# Designing a minibinder against the ATP synthase epsilon chain

The surface covered by the binder is mostly a face of β-strands, with nonpolar side chains in the middle, charged ones at the rim and a helix alongside. It belongs to the ATP synthase epsilon chain of an unclassified Actinomycetales organism, and the sequence shown may be just one domain.

Target: MAGKTLRVDVVSPTGVVWSGEASQVTVPSEAGSLGVLPGREPVLAVLKEGDVRVFAGGGSQDLPISGGFVSVDDDVVTVVTSDPTTLAEFAADQAAATEEA

Starting binder, 93 residues: GFSYLYQERIKSGDLTLNFIFAALENVKSEIAFLTIKYKDKVSPVFFLLPFSLRIVFEDGGFFIYAEKKEDLKEAKELEKRLNEVLKEFLKQQ

Computed backbone of the complex, before any changes:
């Protein structure tokens, strides 16, 4: 797998938590730790509380998350994270605003 | 909680749009978790998409179609919001 990388974006409702190239990402899926390497088939999974581990620059970095989702396709990894309360409040606020308009 | 998930990714030149849609149990809508990427810059945009609306990206912009007449106003408002967000994101680059 030398020479191949993933494009990784870890985002929250307020912005980007981490963005860059990585050789591997590990996420805390509900079904257990899920490892992502370049060339992986498409994945869409729900994440539980835990660490997203990003392997970049010859080392690794742990990004604590409260939960969220991961999308993998074409070596692009997108992690959407926030605590469950923040996501629920965001959804409720948007639903109320849409209905008033 | 969430009933189901699906994803869609659209590439248009240097622009990549990644959607994750999650169905809400208590609202007839999905939460759309959109990540807009242009070159090396990324911006998340989270919004509700009622089940009667469909989102399409074409010709550099978002179009929101409504299946029901009562949803046309909401469709146009969401379309305007998303295109304004995209425009501001690209302007700041």
């Amino acid at each position: 797998m030398a020479g191949k990388t993933l494009r990784v974006d870890v985002v929250s409702p307020t912005g980007v938590v981490w963005s860059g190239e990585a050789s591997q990402v590990t996420v805390p899926s509900e079904a257990g730790s899920l490892g992502v390497l370049p060339g992986r088939e498409p994945v869409l999974a729900v994440l539980k509380e835990g660490d997203v581990r990003v392997f970049a620059g010859g080392g690794s970095q742990d990004l604590p998350i409260s939960g969220g989702f991961v999308s993998v396709d074409d070596d692009v990894v997108t992690v959407v994270t926030s605590d469950p309360t923040t996501l629920a409040e965001f959804a409720a606020d948007q639903a109320a605003a849409t209905e008033e308009a | 909680g969430f009933s189901y998930l699906y994803q869609e990714r659209i590439k248009s030149g240097d622009l990549t749009l990644n959607f994750i849609f999650a169905a809400l149990e208590n609202v007839k809508s999905e939460i759309a978790f959109l990540t807009i990427k242009y070159k090396d810059k990324v911006s998340p945009v989270f919004f509700l998409l009622p089940f009667s609306l469909r989102i399409v990206f074409e010709d550099g912009g978002f179009f929101i179609y409504a299946e029901k007449k009562e949803d046309l106003k909401e469709a146009k408002e969401l379309e305007k919001r998303l295109n304004e967000v995209l425009k501001e994101f690209l302007k700041q680059q």

Every structure and outcome here comes from a prediction model, and nothing is measured. Each trial mutates the running best and is compared with it. Mutated residues are always the binder's, and the partners they touch are the target's.

## Trial 1: Arg9→Tyr, Lys37→Arg, Lys39→Gln

Arg9, on the binder's first strand, forms salt bridges with target Asp73 and Asp74. Lys37, on the third, pairs with Asp9 near the like-charged Arg7, while loop residue Lys39 has no steady partner.

The modelled interface holds level, and the running best stays. Tyr9 only grazes Asp73 and Val76, Arg37 leans on Arg7 without the bridge to Asp9, and Gln39 brushes Arg7. These salt bridges may therefore be dispensable.

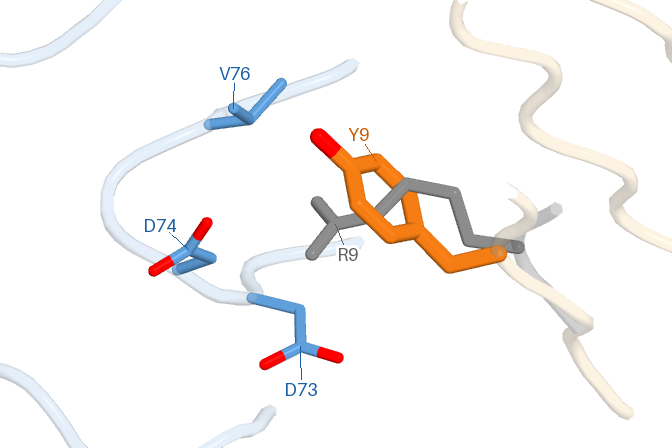
Arg9→Tyr beside target Asp73, Asp74 and Val76, with the old side chain gray, the new one orange and target residues blue. In every panel, a dashed line is a polar contact in that particular model; a bond that most other predictions lack is treated as absent in the text.

## Trial 2: Leu24→Phe, Glu77→Pro

Neither Leu24, in a loop, nor Glu77, in the helix, touches the target steadily.

The modelled interface deteriorates, with no reliable placement for the binder. Proline lacks the backbone NH that a helix needs, so it may disturb the fold.

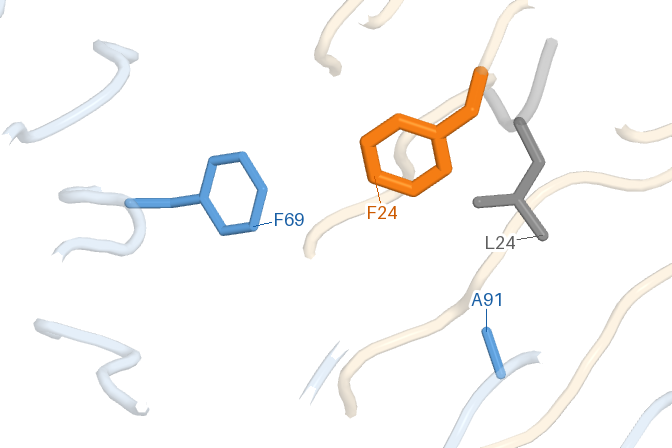
Leu24→Phe, laid onto the earlier design's pose, with target Phe69 and Ala91.

## Trial 3: Phe46→Leu, Glu77→Met

Phe46, on the fourth strand, lies against target Ser12, Pro13 and Val80. Glu77 is clear of the interface.

This pair makes the modelled interface deteriorate. Leu46 keeps Pro13 and reaches Phe90 but loses Ser12 and Val80, and Met77 finds no partner. Leucine probably fills this site less well than a broad ring.

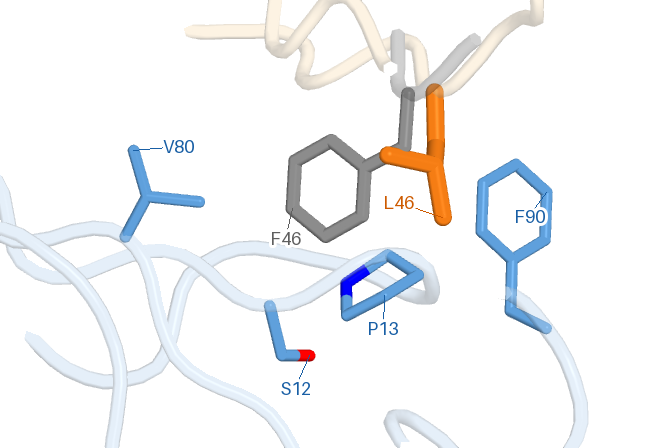
Phe46→Leu with target Ser12, Pro13, Val80 and Phe90.

## Trial 4: Gln7→Glu, Arg81→Met

Gln7, on the first strand, rests on target Leu44 and hydrogen-bonds to Ser71. Arg81, in the helix, skims Gln94.

Little changes in the modelled interface, and neither mutation is kept. Similarly shaped Glu7 preserves both interactions, while Met81 has none. New binder contacts with Gln94 and Thr98 perhaps offset losses at Ser71 and Asp73.

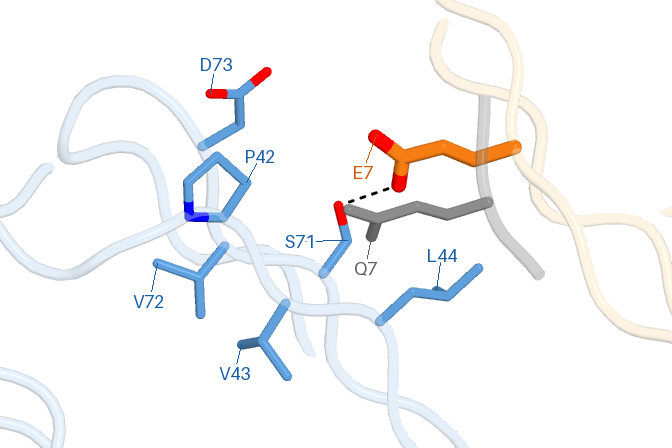
Gln7→Glu among target residues including Leu44, Ser71 and Asp73.

## Trial 5: Gln7→Ser, Arg81→Tyr

The same positions change: Gln7, beside target Leu44 and Ser71, and Arg81, near Gln94.

The modelled interface improves, making this the running best. Ser7 retains Leu44 without the hydrogen bond, Tyr81 has no steady partner, and binder Ile20 now reaches Val80. A smaller residue may let the sheet settle closer, though neither mutation is tested alone.

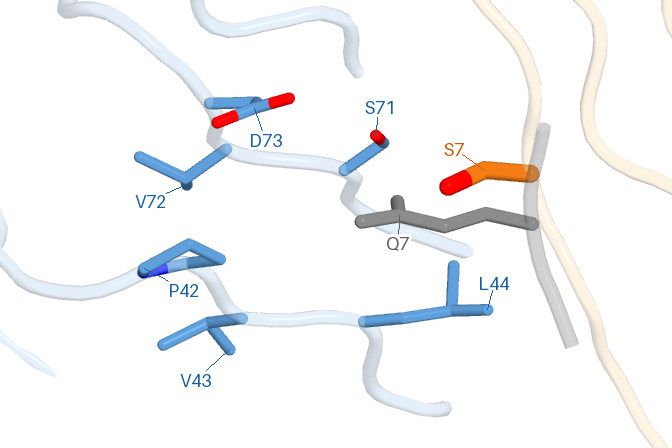
Gln7→Ser among target residues including Leu44, Ser71 and Asp73.

## Trial 6: Ile20→Lys, Leu48→Lys

Ile20, on the second strand, nestles among target Leu44, Phe69, Ser71 and Val80. Leu48, on the fourth, meets Phe90 and Gln94.

The modelled interface deteriorates sharply, leaving the binder's position uncertain. Burying charge against nonpolar groups is costly, which is the likely explanation.

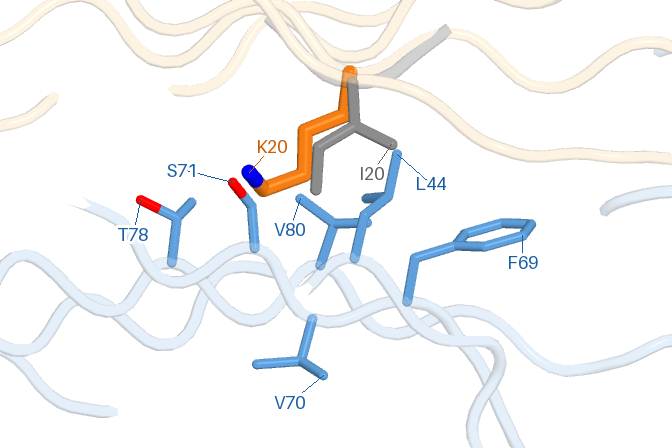
Ile20→Lys, laid onto the earlier design's pose, with target residues including Leu44, Phe69 and Val80.

## Trial 7: Leu5→Arg, Phe33→Leu

Leu5, on the first strand, covers target Leu44 and Phe69. Phe33, on the third, contacts Phe69, Val80 and Leu87.

A large deterioration follows, and no dependable arrangement emerges. Putting a charge on this greasy patch and removing a ring could both contribute.

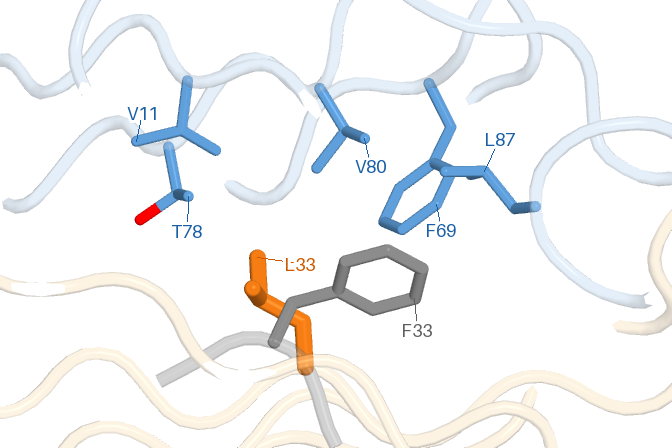
Phe33→Leu with target residues including Phe69, Val80 and Leu87.

## Trial 8: Phe33→Met, Thr35→His

Phe33 sits against target Phe69, Val80 and Leu87. Its strand neighbor Thr35 lightly touches Val11, Thr78 and Val80.

The modelled interface deteriorates badly, and the binder cannot be placed with confidence. Flexible methionine may substitute poorly for a flat ring, and histidine may crowd its site.

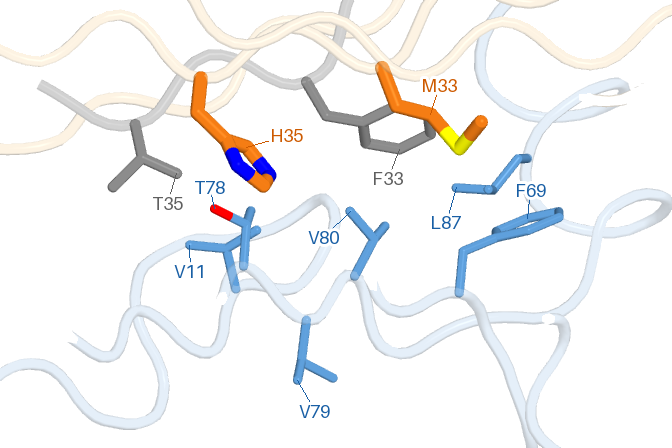
Phe33→Met and Thr35→His with target residues including Val11, Phe69, Thr78 and Val80.

## Trial 9: Ser7→Arg, Ile31→Pro

Ser7 touches target Leu44, and Ile31, on the third strand, lies on Leu87 and Phe90.

The result is a steep deterioration. Arg7 of the binder adds hydrogen bonds to Ser71 and the backbone of Val43 and Val72, but Pro31 loses its partners, and binder Ile20 leaves Val80. Polar gains apparently cannot offset lost packing or a strand distorted by proline.

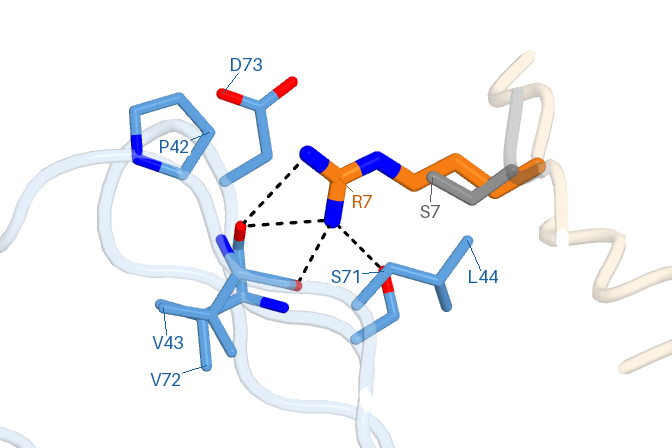
Ser7→Arg with target residues including Val43, Leu44, Ser71 and Val72.

## Trial 10: Lys37→Arg, Leu72→Glu

Lys37 pairs with target Asp9 near Arg7. Leu72, in the helix, makes no lasting contact.

Here the modelled interface improves, and both mutations join the running best. Arg37 keeps the salt bridge and also lies against Arg7, as flat guanidinium groups can despite their like charge. Glu72 has no partner. Since Arg37 also appears in the neutral first trial, its share is uncertain.

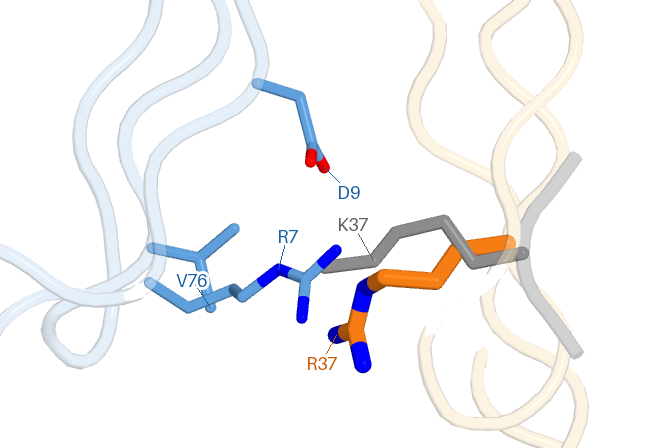
Lys37→Arg with target Arg7, Asp9 and Val76.

## Trial 11: Phe33→Pro, Arg37→Gln, Phe46→His

Phe33 and Phe46 flank target Val80, reaching Phe69 and Pro13 respectively. Arg37 engages Arg7 and Asp9.

The modelled interface deteriorates severely, with no trustworthy pose. Lost nonpolar surface, a lost salt bridge and a proline within a strand are all plausible causes.

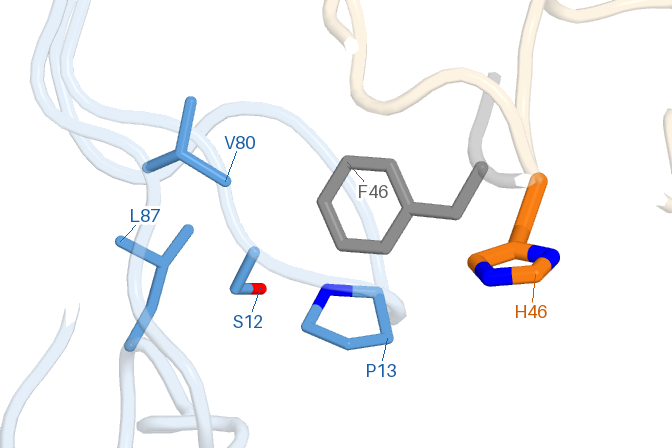
Phe46→His with target Ser12, Pro13, Val80 and Leu87.

## Trial 12: Phe33→Tyr, Leu48→Met, Glu74→Tyr

Phe33 meets target Phe69, Val80 and Leu87. Leu48 now rests on Ala91 and Ala95, and Glu74, in the helix, grazes Thr98.

Together these make the modelled interface deteriorate. Tyr33 keeps the same partners, Met48 loses Ala95, and Tyr74 settles on Thr98. The hydroxyl of Tyr33 may sit poorly in nonpolar surroundings.

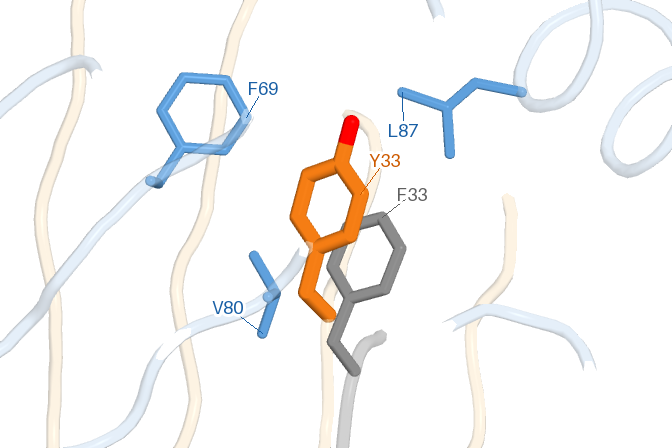
Phe33→Tyr with target Phe69, Val80 and Leu87.

## Trial 13: Phe2→Tyr, Asp40→Gly

Both are loop residues: Phe2 leans on target Phe69, and Asp40 brushes Arg7.

The modelled interface deteriorates. Tyr2 still meets Phe69, while Gly40 touches nothing steadily. These small contact changes leave the cause unclear.

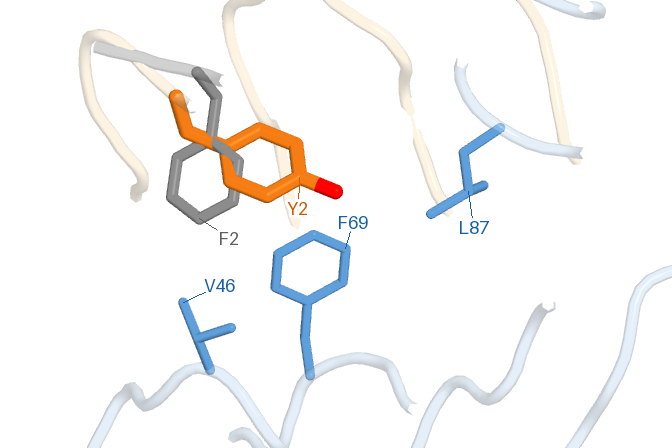
Phe2→Tyr with target Val46, Phe69 and Leu87.

## Trial 14: Leu24→Glu, Thr35→Val, Lys41→Asn

Leu24 now touches target Ala88, and Thr35 skims Asp9, Val11 and Thr78. Lys41, on the fourth strand, has no steady partner.

The modelled interface improves, and all three enter the running best. Val35 fits against Val11 and Thr78, Glu24 and Asn41 stay clear, and binder Asp40 gains a salt bridge to Arg7. Replacing threonine's hydroxyl with a methyl plausibly suits this patch, but the credit cannot be separated.

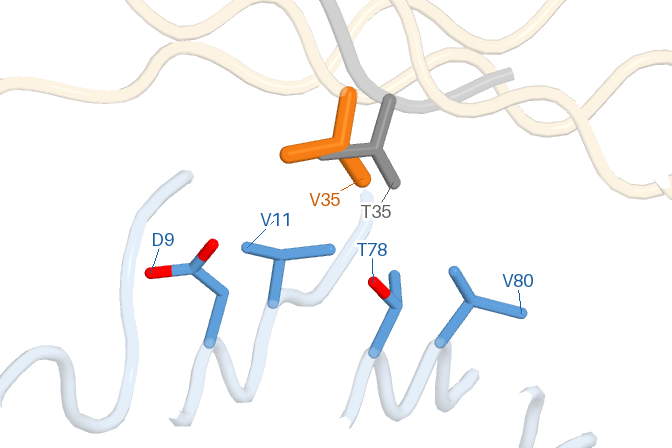
Thr35→Val with target Asp9, Val11, Thr78 and Val80.

## Trial 15: Phe2→Tyr, Ser7→Leu, Val27→Glu

Phe2 contacts target Phe69 and Ser7 contacts Leu44. Loop residue Val27 is off the interface.

The modelled interface deteriorates greatly. Tyr2 keeps Phe69, Leu7 trades Leu44 for Ser71, Glu27 has no partner, and binder Lys11 gains a salt bridge to Asp74. Branched leucine may fit awkwardly, but the contacts hardly explain so large a drop.

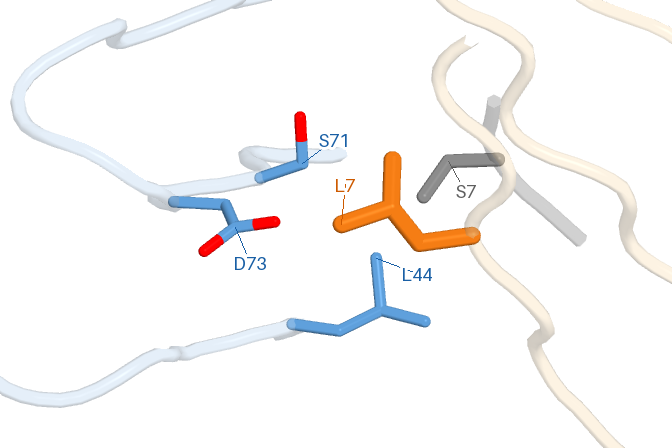
Ser7→Leu with target Leu44, Ser71 and Asp73.

## Trial 16: Phe33→Gln, Val42→Thr

Phe33 lies on target Phe69 and Val80, and Val42, on the fourth strand, meets Val16.

The outcome is a deterioration. Gln33 keeps both partners, and Thr42 retains Val16 while adding a hydrogen bond to Asp9. That bond probably cannot repay the cost of an amide against nonpolar groups.

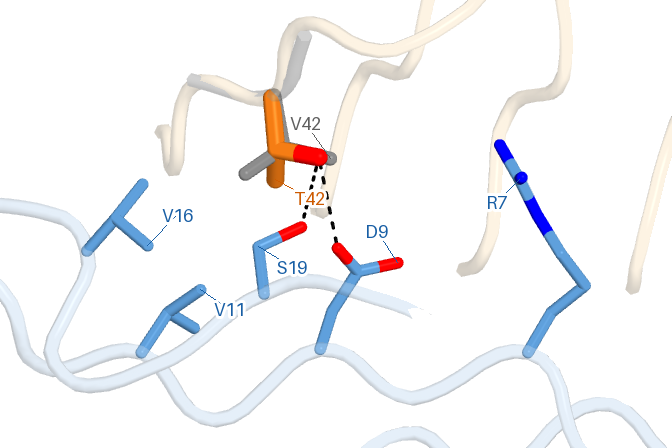
Val42→Thr with target residues including Asp9, Val11 and Val16.

## Trial 17: Phe33→Val, Lys39→Tyr

Phe33 spans target Phe69 and Val80, while Lys39 grazes Arg7.

The modelled interface deteriorates. Val33 reaches only Val80, and Tyr39 still just brushes Arg7. Binder Ile20 loses Leu44 and Val80 despite gains elsewhere, suggesting that valine is too short to preserve the central packing.

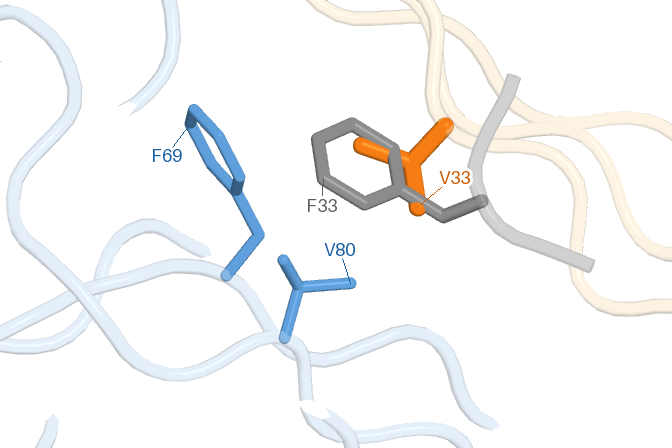
Phe33→Val with target Phe69 and Val80.

## The resulting design

The best design overall comes from trial 14 and carries Gln7→Ser, Leu24→Glu, Thr35→Val, Lys37→Arg, Lys41→Asn, Leu72→Glu and Arg81→Tyr. Its modelled interface is greatly improved over the start and is predicted with confidence.

Final binder: GFSYLYSERIKSGDLTLNFIFAAEENVKSEIAFLVIRYKDNVSPVFFLLPFSLRIVFEDGGFFIYAEKKEDEKEAKELEKYLNEVLKEFLKQQ

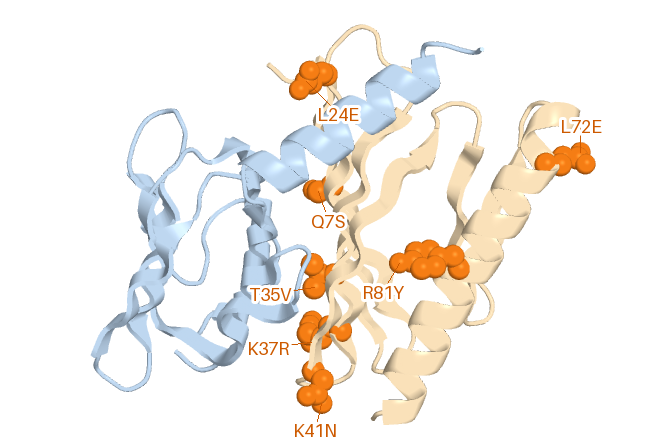
The final complex, with the target pale blue, the binder pale orange and side chains that differ from the start as orange spheres.

## What this target wants

The predictions favor a nonpolar binder sheet. Phe2, Leu5, Ile20 and Phe33 surround target Phe69, with Leu5 and Ile20 also covering Leu44. Val35, Pro44 and Phe46 enclose Val11, while Ile31 and Leu48 meet Phe90. Every variant replacing binder Phe33 or Phe46 fares worse, although always alongside other mutations.

At the rim, the predictions favor a small serine at binder position 7, with Arg37 and Asp40 beside target Arg7. Binder Arg9 pairs with Asp73 but appears replaceable.

They disfavor charged or polar groups on the nonpolar center, smaller replacements for its aromatic rings, and new prolines in strands or the helix. Extra hydrogen bonds do not appear to compensate for disturbed packing.